# Self-Study: Reading a Helical Binder on a CAP Domain

A cluster of methionines gives this site its character: flexible, greasy side chains that reward close packing, with backbone groups exposed nearby. They belong to a CAP domain-containing protein from Halomonas, and the binder is an 81-residue helical miniprotein.

Target sequence: MLEATADMHASDMANNDYVSHTDANGAGIEQRANQHGYTWQAVGENIAAGHTSVAAVVNGWLESPGHCRNMMNGTFTEMGMAKASNADSRYTTFWTQMLGNPR

Starting binder: DEDEASFIIIIIIIIFILALRELYETPVSEDEIEEKYLKIFFELRRIMQELGVSPEKRAGFLRIFLKEVEILKKIYKKIKQ

This is the structural model for those sequences.
Amino acid sequence: MLEATADMHASDMANNDYVSHTDANGAGIEQRANQHGYTWQAVGENIAAGHTSVAAVVNGWLESPGHCRNMMNGTFTEMGMAKASNADSRYTTFWTQMLGNPR
Amino acid sequence: DEDEASFIIIIIIIIFILALRELYETPVSEDEIEEKYLKIFFELRRIMQELGVSPEKRAGFLRIFLKEVEILKKIYKKIKQ
């Protein structure tokens, strides 16, 4: 469920050439998780663009204090991650990590 | 403390050795390598949190783990040649 949610958002960012937690239809993190049937107590999201490998993007998030705090947050017990590509976009690759604690 | 740090480093080394063995024995894609190690990354984070390792130290150990993942990917590319 979290991986599918991450894939939807990464694909939306790639297809519409933007980087934001708010998708092209105005949906936020919680709405996307709800749309994929994830029953959550807590959700979080890290996004990035332009990286060419998982190790690069995760390292970039670790170096960013806000993103690092998300990954280190002990409330989150589950995660899913996805990449989407669009050669016509500004950054080519788009990445989403969904973090969660199920109800 | 130093015993917890040593334990975590040993786990990271064991994971690296097991990953090398699996890479040699089983043909996998580069994406499968990364996906598998992302799961291990979060398990390591969880273990360190349960042991009381501070967020800063957890991030430091996870950076070491990510360097191992990059090494594994380089070895994979050489084997594919």

The methionines are the target's Met71, Met72, Met79 and Met81. Around them lie a helix carrying Val54, Val58, Asn59 and Glu63, and a strand running through Thr77 and Glu78. The starting binder meets this surface with its second and third helices.

Every structure and verdict here comes from computation, not from a laboratory assay, so whether any of these designs really binds is unknown. Each round changes the parent sequence, meaning the best design so far. Cover the result, guess, then read on.

## Round 1

Could p.Phe42Trp/p.Leu66Thr cost the binder some of its predicted grip on the target?

Result: No, the predicted grip tightens, by a large margin, and both swaps carry forward. On helix 2, Phe42 touches the target's Met79 and Leu99. Trp42 keeps both, adds Thr77 and Glu78, and its side chain hydrogen-bonds to the Thr77 backbone. On helix 3, residue 66 trades Val58 for Ala55 and keeps Asn59. The larger aromatic ring probably helps by covering more surface, though the swaps are not tested apart.

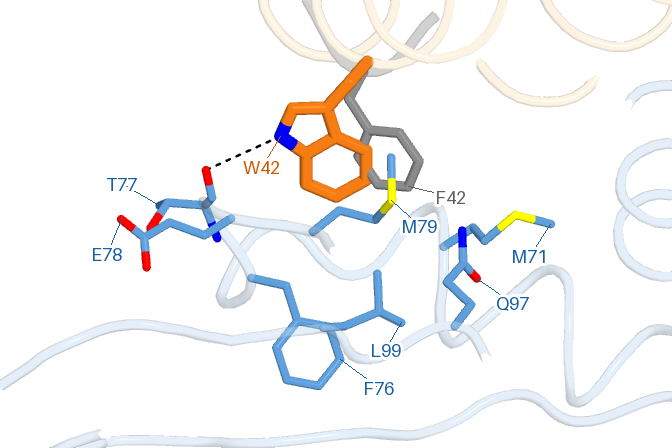
Close-up of p.Phe42Trp, with the old side chain gray, the new one orange and target residues including Thr77, Glu78, Met79 and Leu99 blue. These views use one predicted model apiece and draw its polar contacts as dashes; the text counts only contacts that most of the models share.

## Round 2

Rate p.Glu34Gly/p.Arg63Phe/p.Lys67Ile for predicted binding: helps, hurts, or neutral?

Result: Hurts, according to the model, so the parent sequence stays. Glu34, on helix 2, loses its side-chain hydrogen bond to the target's Val54 backbone, and Gly34 hardly reaches that residue. On helix 3, Phe63 gains contact with the target's Asn59 and Glu63 but gives up Arg63's hydrogen bond to the target's Leu62 backbone. Ile67 cannot keep Lys67's salt bridge with the target's Glu63. Losing polar and charged partners is a likely reason, shared among three swaps.

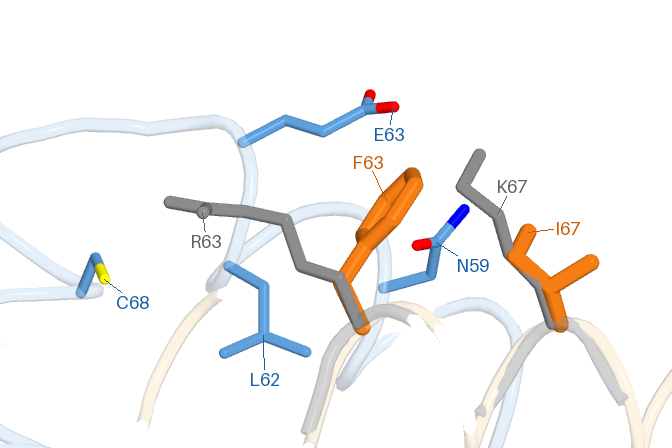
Close-up of p.Arg63Phe and p.Lys67Ile beside the target's Asn59, Leu62, Glu63 and Cys68.

## Round 3

Does p.Trp42Phe/p.Gln49Ala/p.Arg58Leu do anything to predicted binding at all?

Result: Yes, it is predicted to weaken it, and by a lot; the parent sequence stays. Phe42 keeps only Met79 of the four target residues Trp42 touches. Gln49, near the end of helix 2, makes only marginal contact to begin with, and Ala49 makes none that lasts. On helix 3, Leu58 packs against the target's Met72 but loses Arg58's hydrogen bond to its backbone. The smaller ring at 42 is a plausible cause, not an isolated one.

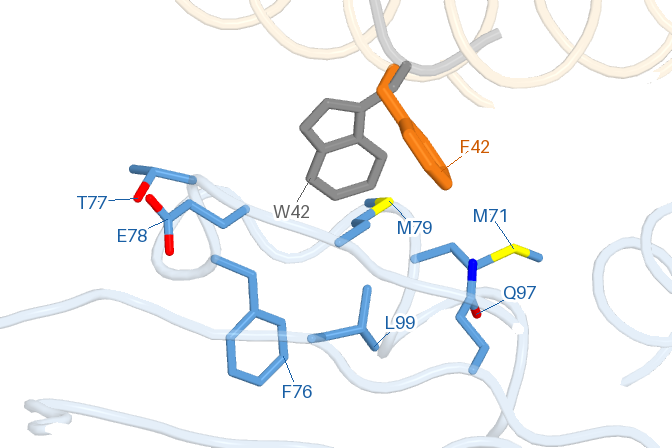
Close-up of p.Trp42Phe with the target's Met71, Phe76, Thr77, Glu78, Met79 and Leu99.

## Round 4

Does p.Tyr37Thr/p.Arg58Thr/p.Arg63Lys sacrifice predicted binding strength?

Result: No, predicted strength improves plainly, and all three swaps join the parent sequence. On helix 2, Thr37 gives up most of Tyr37's contact with the target's Val54, Ala55 and Val58. On helix 3, Thr58 packs on Met72 without Arg58's hydrogen bond. Lys63 drops a hydrogen bond to the target's Leu62 backbone but forms a salt bridge with the target's Glu63. That pairing of opposite charges may help outweigh the losses, although the three swaps arrive together.

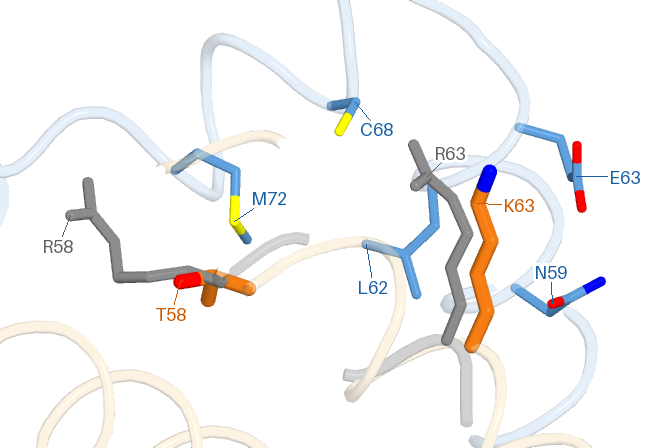
Close-up of p.Arg63Lys and p.Arg58Thr with the target's Asn59, Leu62, Glu63, Cys68 and Met72.

## Round 5

Could p.Arg45Lys/p.Lys63Leu cost the binder some of its predicted grip on the target?

Result: Yes, the predicted grip loosens, and the parent sequence stays. On helix 2, Arg45's side chain hydrogen-bonds to the backbones of the target's Met71, Asn73 and Phe76. Lys45 packs on Met71 and Met72 but makes none of those bonds. Leu63 still touches the target's Leu62 and Glu63 but has no charge to pair with the glutamate, a role the binder's Lys67 picks up. The missing hydrogen bonds are one likely cost.

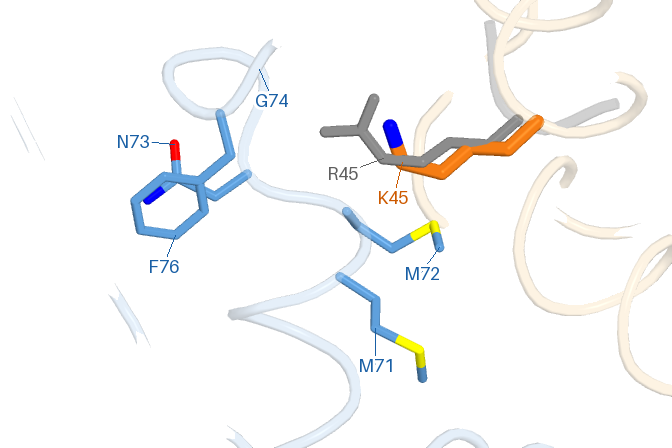
Close-up of p.Arg45Lys with the target's Met71, Met72, Asn73, Gly74 and Phe76.

## Round 6

Rate p.Phe41Leu/p.Ala59Asp for predicted binding: helps, hurts, or neutral?

Result: Hurts, with a large predicted loss, so neither swap is kept. Phe41, on helix 2, packs on the target's Val58 and Met71; Leu41 holds only Val58. On helix 3, Ala59 rests on Met72, while Asp59 sits against Cys68 instead, and the binder's neighboring Leu62 also loses Met72. A charged side chain suits greasy Met72 poorly, which may explain part of the drop.

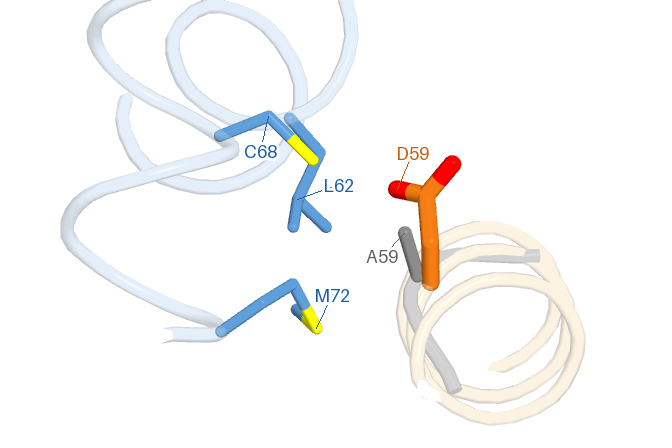
Close-up of p.Ala59Asp with the target's Leu62, Cys68 and Met72.

## Round 7

Does p.Glu34Val/p.Leu38Ile do anything to predicted binding at all?

Result: Yes, it is predicted to weaken it, and the parent sequence stays. Both positions are on helix 2. Val34 still packs on the target's Val54 but loses Glu34's hydrogen bond to its backbone and the contact with Ser53. Ile38 keeps Val54 and Met81 but not Met79. Valine has no polar group to replace the lost hydrogen bond, which fits the result without separating the two swaps.

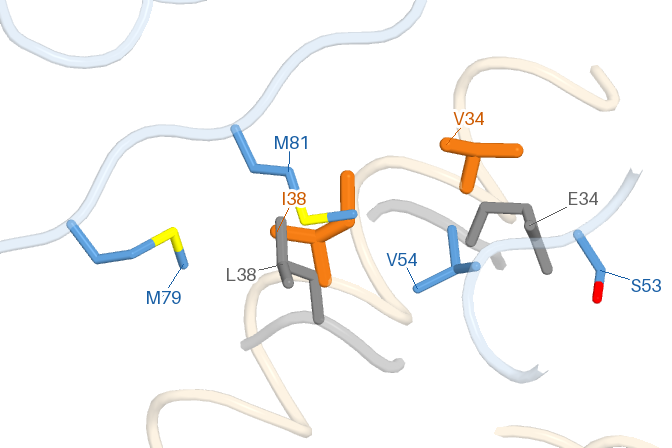
Close-up of p.Leu38Ile and p.Glu34Val with the target's Ser53, Val54, Met79 and Met81.

## Round 8

Does p.Glu34Asp/p.Thr66Leu/p.Glu70Met sacrifice predicted binding strength?

Result: Yes, some predicted strength is sacrificed, and the parent sequence stays. Asp34 keeps all of Glu34's contacts. On helix 3, Leu66 packs on the target's Ala55, Val58 and Asn59 but loses Thr66's hydrogen bond to Asn59. Met70 gives up Glu70's hydrogen bond to Ser53 while adding Ala56 and Asn59. Lost polar contacts may matter here, but the combination hides which swap is responsible.

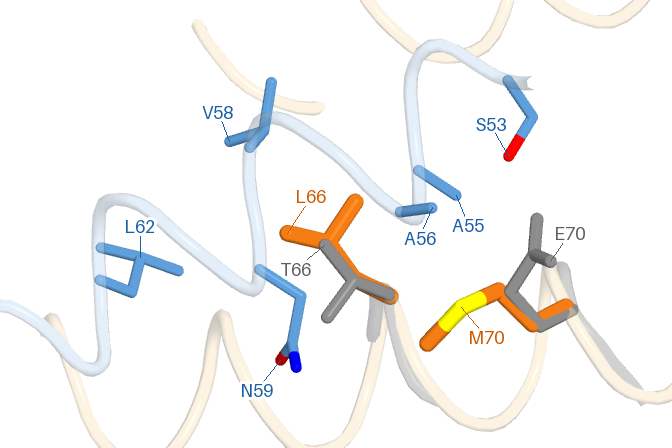
Close-up of p.Thr66Leu and p.Glu70Met with the target's Ser53, Ala55, Ala56, Val58, Asn59 and Leu62.

## Round 9

Could p.Trp42Arg/p.Lys63Leu/p.Thr66Tyr cost the binder some of its predicted grip on the target?

Result: Yes, the predicted grip loosens severely, and the parent sequence stays. Arg42 holds Met79, even hydrogen-bonding to its backbone, but loses the target's Thr77, Glu78 and Leu99. Leu63 ends that position's salt bridge with the target's Glu63, and Lys67 takes it over. Tyr66 keeps Ala55 and Val58, with its own backbone now bonding to Asn59. Arginine has no aromatic ring to stand in for tryptophan's, a likely part of the loss.

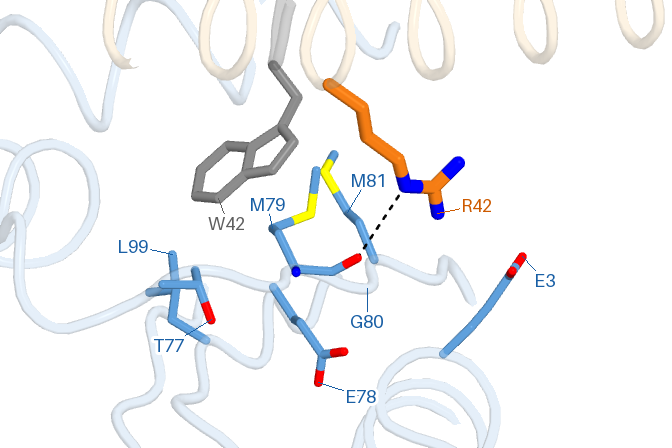
Close-up of p.Trp42Arg with the target's Glu3, Thr77, Glu78, Met79, Met81 and Leu99.

## Round 10

Rate p.Glu34Gln/p.Phe41Tyr for predicted binding: helps, hurts, or neutral?

Result: Hurts, and the predicted drop is large, so the parent sequence stays. Gln34 keeps the hydrogen bond to the target's Val54 backbone but loses Ser53. Tyr41 stays on Val58 and gains Val54 and Ala55, yet leaves Met71. The binder's Ala59 and Leu62 also come away from Met72. Tyrosine's added polar group may sit poorly in such a greasy area, though Gln34 could contribute.

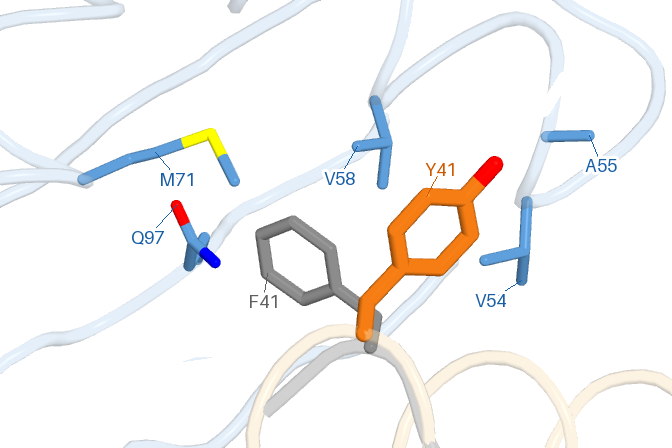
Close-up of p.Phe41Tyr with the target's Val54, Ala55, Val58, Met71 and Gln97.

## Round 11

Does p.Arg45His/p.Val69Thr do anything to predicted binding at all?

Result: Yes, it is predicted to weaken it greatly, and the parent sequence stays. His45 keeps a hydrogen bond to the target's Met71 backbone but loses those to Asn73 and Phe76. On helix 3, Thr69 has only a faint hold on Ala55, where Val69 packs well. Histidine's shorter side chain probably cannot serve all of arginine's partners, but the second swap clouds the verdict.

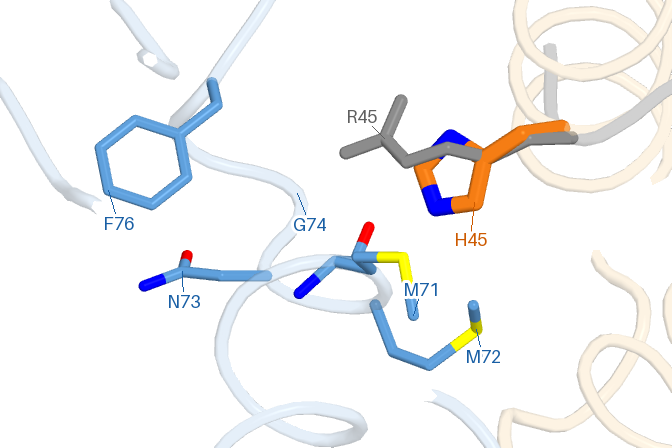
Close-up of p.Arg45His with the target's Met71, Met72, Asn73, Gly74 and Phe76.

## Round 12

Does p.Glu34Lys/p.Leu62Ile sacrifice predicted binding strength?

Result: Yes, much of the predicted strength is sacrificed, and the parent sequence stays. Lys34 still packs on the target's Val54, but the hydrogen bond to its backbone is gone and the target's Lys83 is close by. On helix 3, Ile62 keeps the target's Leu62 and loses Met72. Two positive charges near each other repel, a reasonable partial explanation.

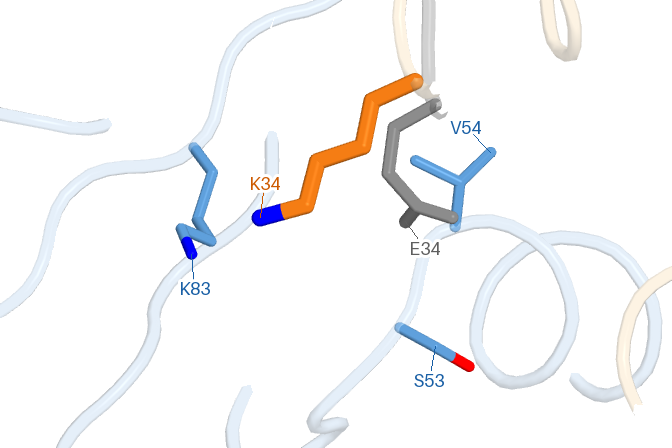
Close-up of p.Glu34Lys with the target's Ser53, Val54 and Lys83.

## Round 13

Could p.Glu70Met/p.Ile71Lys cost the binder some of its predicted grip on the target?

Result: No, the predicted grip tightens plainly, and both swaps join the parent sequence. On helix 3, Glu70 packs on the target's Ala55 and hydrogen-bonds to Ser53. Met70 gives up that bond but adds Ala56 and Asn59 to Ala55. Residue 71 has no lasting target contact before or after. Methionine's greasy side chain probably suits the alanines, though Lys71's share is untested.

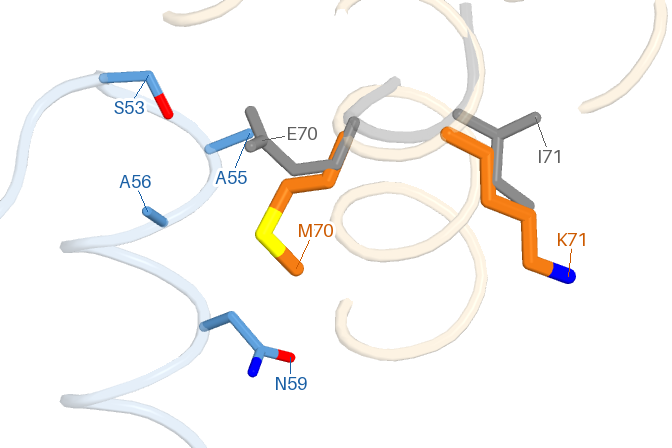
Close-up of p.Glu70Met and p.Ile71Lys with the target's Ser53, Ala55, Ala56 and Asn59.

## Round 14

Rate p.Ile11Leu/p.Pro27Asn/p.Lys73Ile for predicted binding: helps, hurts, or neutral?

Result: Neutral, as predicted, so the parent sequence stays. Residue 11 on helix 1 and residue 27 in a loop do not touch the target with either side chain. On helix 3, Lys73 packs on the target's Ser53, and Ile73 has only a trace of that contact. So little changes at the interface that a flat result is unsurprising.

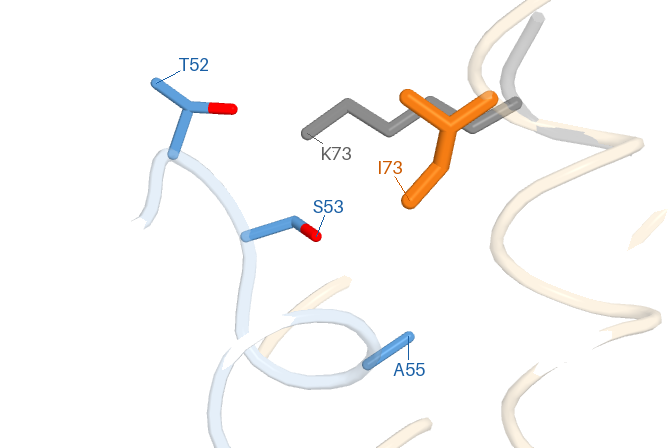
Close-up of p.Lys73Ile with the target's Thr52, Ser53 and Ala55.

## Round 15

Does p.Ile10Arg/p.Leu20Phe/p.Glu34Asp do anything to predicted binding at all?

Result: Yes, it is predicted to weaken it, and the parent sequence stays. Asp34 preserves Glu34's contacts with the target's Ser53 and Val54. Residues 10 and 20, on helix 1, touch nothing on the target before or after. Arg45 does lose its packing on Met71, but the contacts do not show which swap is to blame.

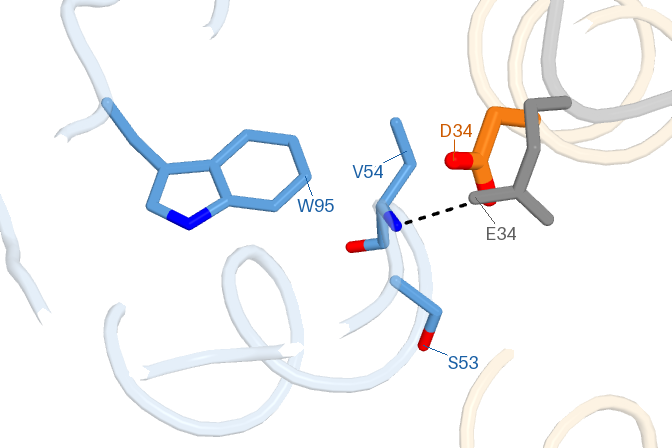
Close-up of p.Glu34Asp with the target's Ser53, Val54 and Trp95.

## Round 16

Does p.Glu34Asp/p.Lys39Ala/p.Gln49Leu sacrifice predicted binding strength?

Result: No, predicted strength is preserved, with no gain to carry forward. Asp34 again keeps the hydrogen bond to the target's Val54 backbone. Residue 39, also on helix 2, has no steady target contact either way, and residue 49 only grazes the surface. Aspartate's matching charge plausibly lets it stand in for glutamate here.

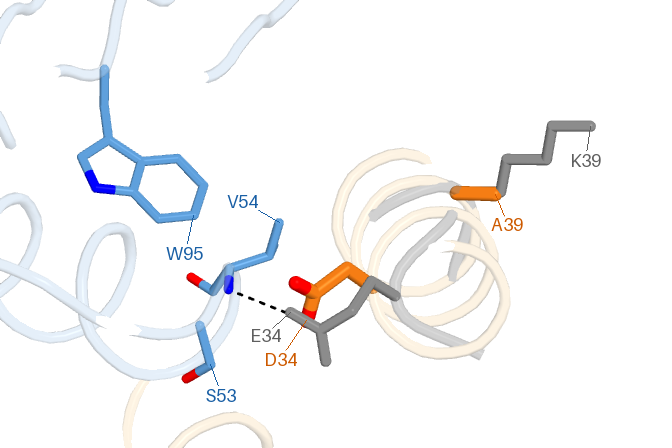
Close-up of p.Glu34Asp and p.Lys39Ala with the target's Ser53, Val54 and Trp95.

## Round 17

Could p.Lys39Ala/p.Gln49Leu cost the binder some of its predicted grip on the target?

Result: No, the predicted grip stays as before, and the parent sequence stays too. Ala39 is as free of target contact as Lys39. Leu49 brushes Met72 and Gly74, where Gln49 brushes Gly74 alone. Contacts this slight give little reason to expect a change. Since round 16 differs only by Asp34 and is also neutral, that swap makes little predicted difference in this setting.

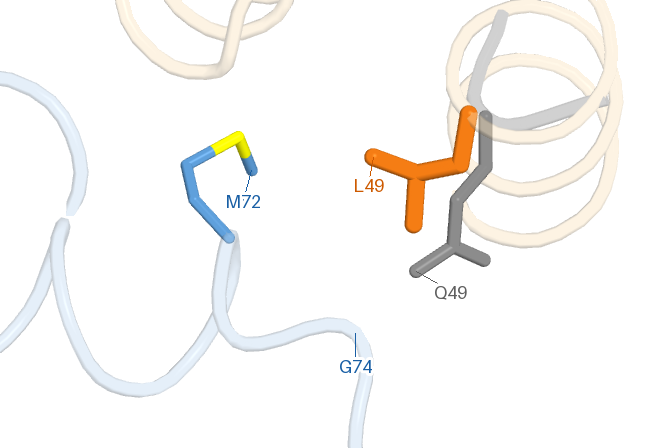
Close-up of p.Gln49Leu with the target's Met72 and Gly74.

## Round 18

Rate p.Glu34Lys/p.Trp42Phe/p.Gln49Thr for predicted binding: helps, hurts, or neutral?

Result: Hurts, by a large predicted margin, and the parent sequence stays. In the parent sequence, Glu34 holds the target's Ser53 and Val54, Trp42 covers Thr77, Glu78, Met79 and Leu99, and Gln49 hardly matters. With the swaps, the model finds no placement reliable enough to read new contacts from. Reversing the charge at 34 and shrinking the ring at 42 may both contribute.

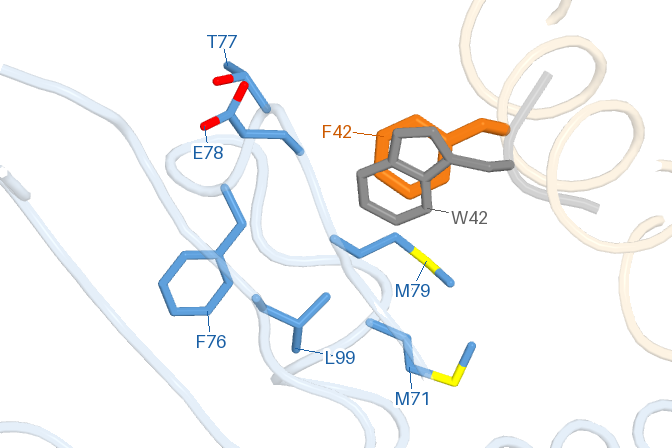
Close-up of p.Trp42Phe with the target's Met71, Phe76, Thr77, Glu78, Met79 and Leu99.

## The best design

The parent sequence left by round 13 is the overall best, predicted to be far better than the starting binder.

Final binder: DEDEASFIIIIIIIIFILALRELYETPVSEDEIEEKTLKIFWELRRIMQELGVSPEKTAGFLKIFTKEVMKLKKIYKKIKQ

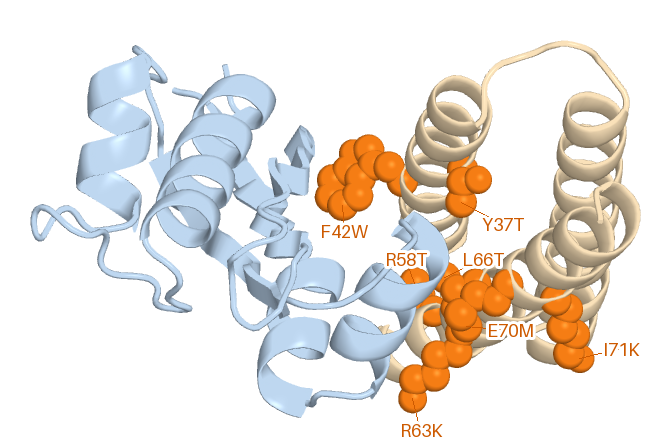
The whole final complex, with the target pale blue, the binder pale orange and the side chains that differ from the start shown as orange spheres.

## What this target wants from a binder

The predictions favor a broad aromatic at binder position 42, over the target's Thr77, Glu78, Met79 and Leu99: every round that replaces Trp42 loses heavily, always with other swaps present. They favor phenylalanine at 41, and arginine at 45 to reach several backbone groups. Leucines at 38 and 62 and a small residue at 59 fit the greasy surface, though each rests on one mixed round.

Position 34 favors an acid. Aspartate is tolerated in one setting, while glycine, valine, glutamine and lysine appear only in losing combinations. Lysines at 63 and 67 suit the target's Glu63. Threonine at 66 can bond to Asn59, and methionine at 70 suits the alanines, at least alongside Lys71. Positions 39 and 49 look permissive.

What to avoid, on these predictions, is a smaller or charged residue at 42, a positive charge at 34 near the target's Lys83, and an acid at 59 beside Met72. Because most swaps were tested together, these are leads to test singly, not settled rules.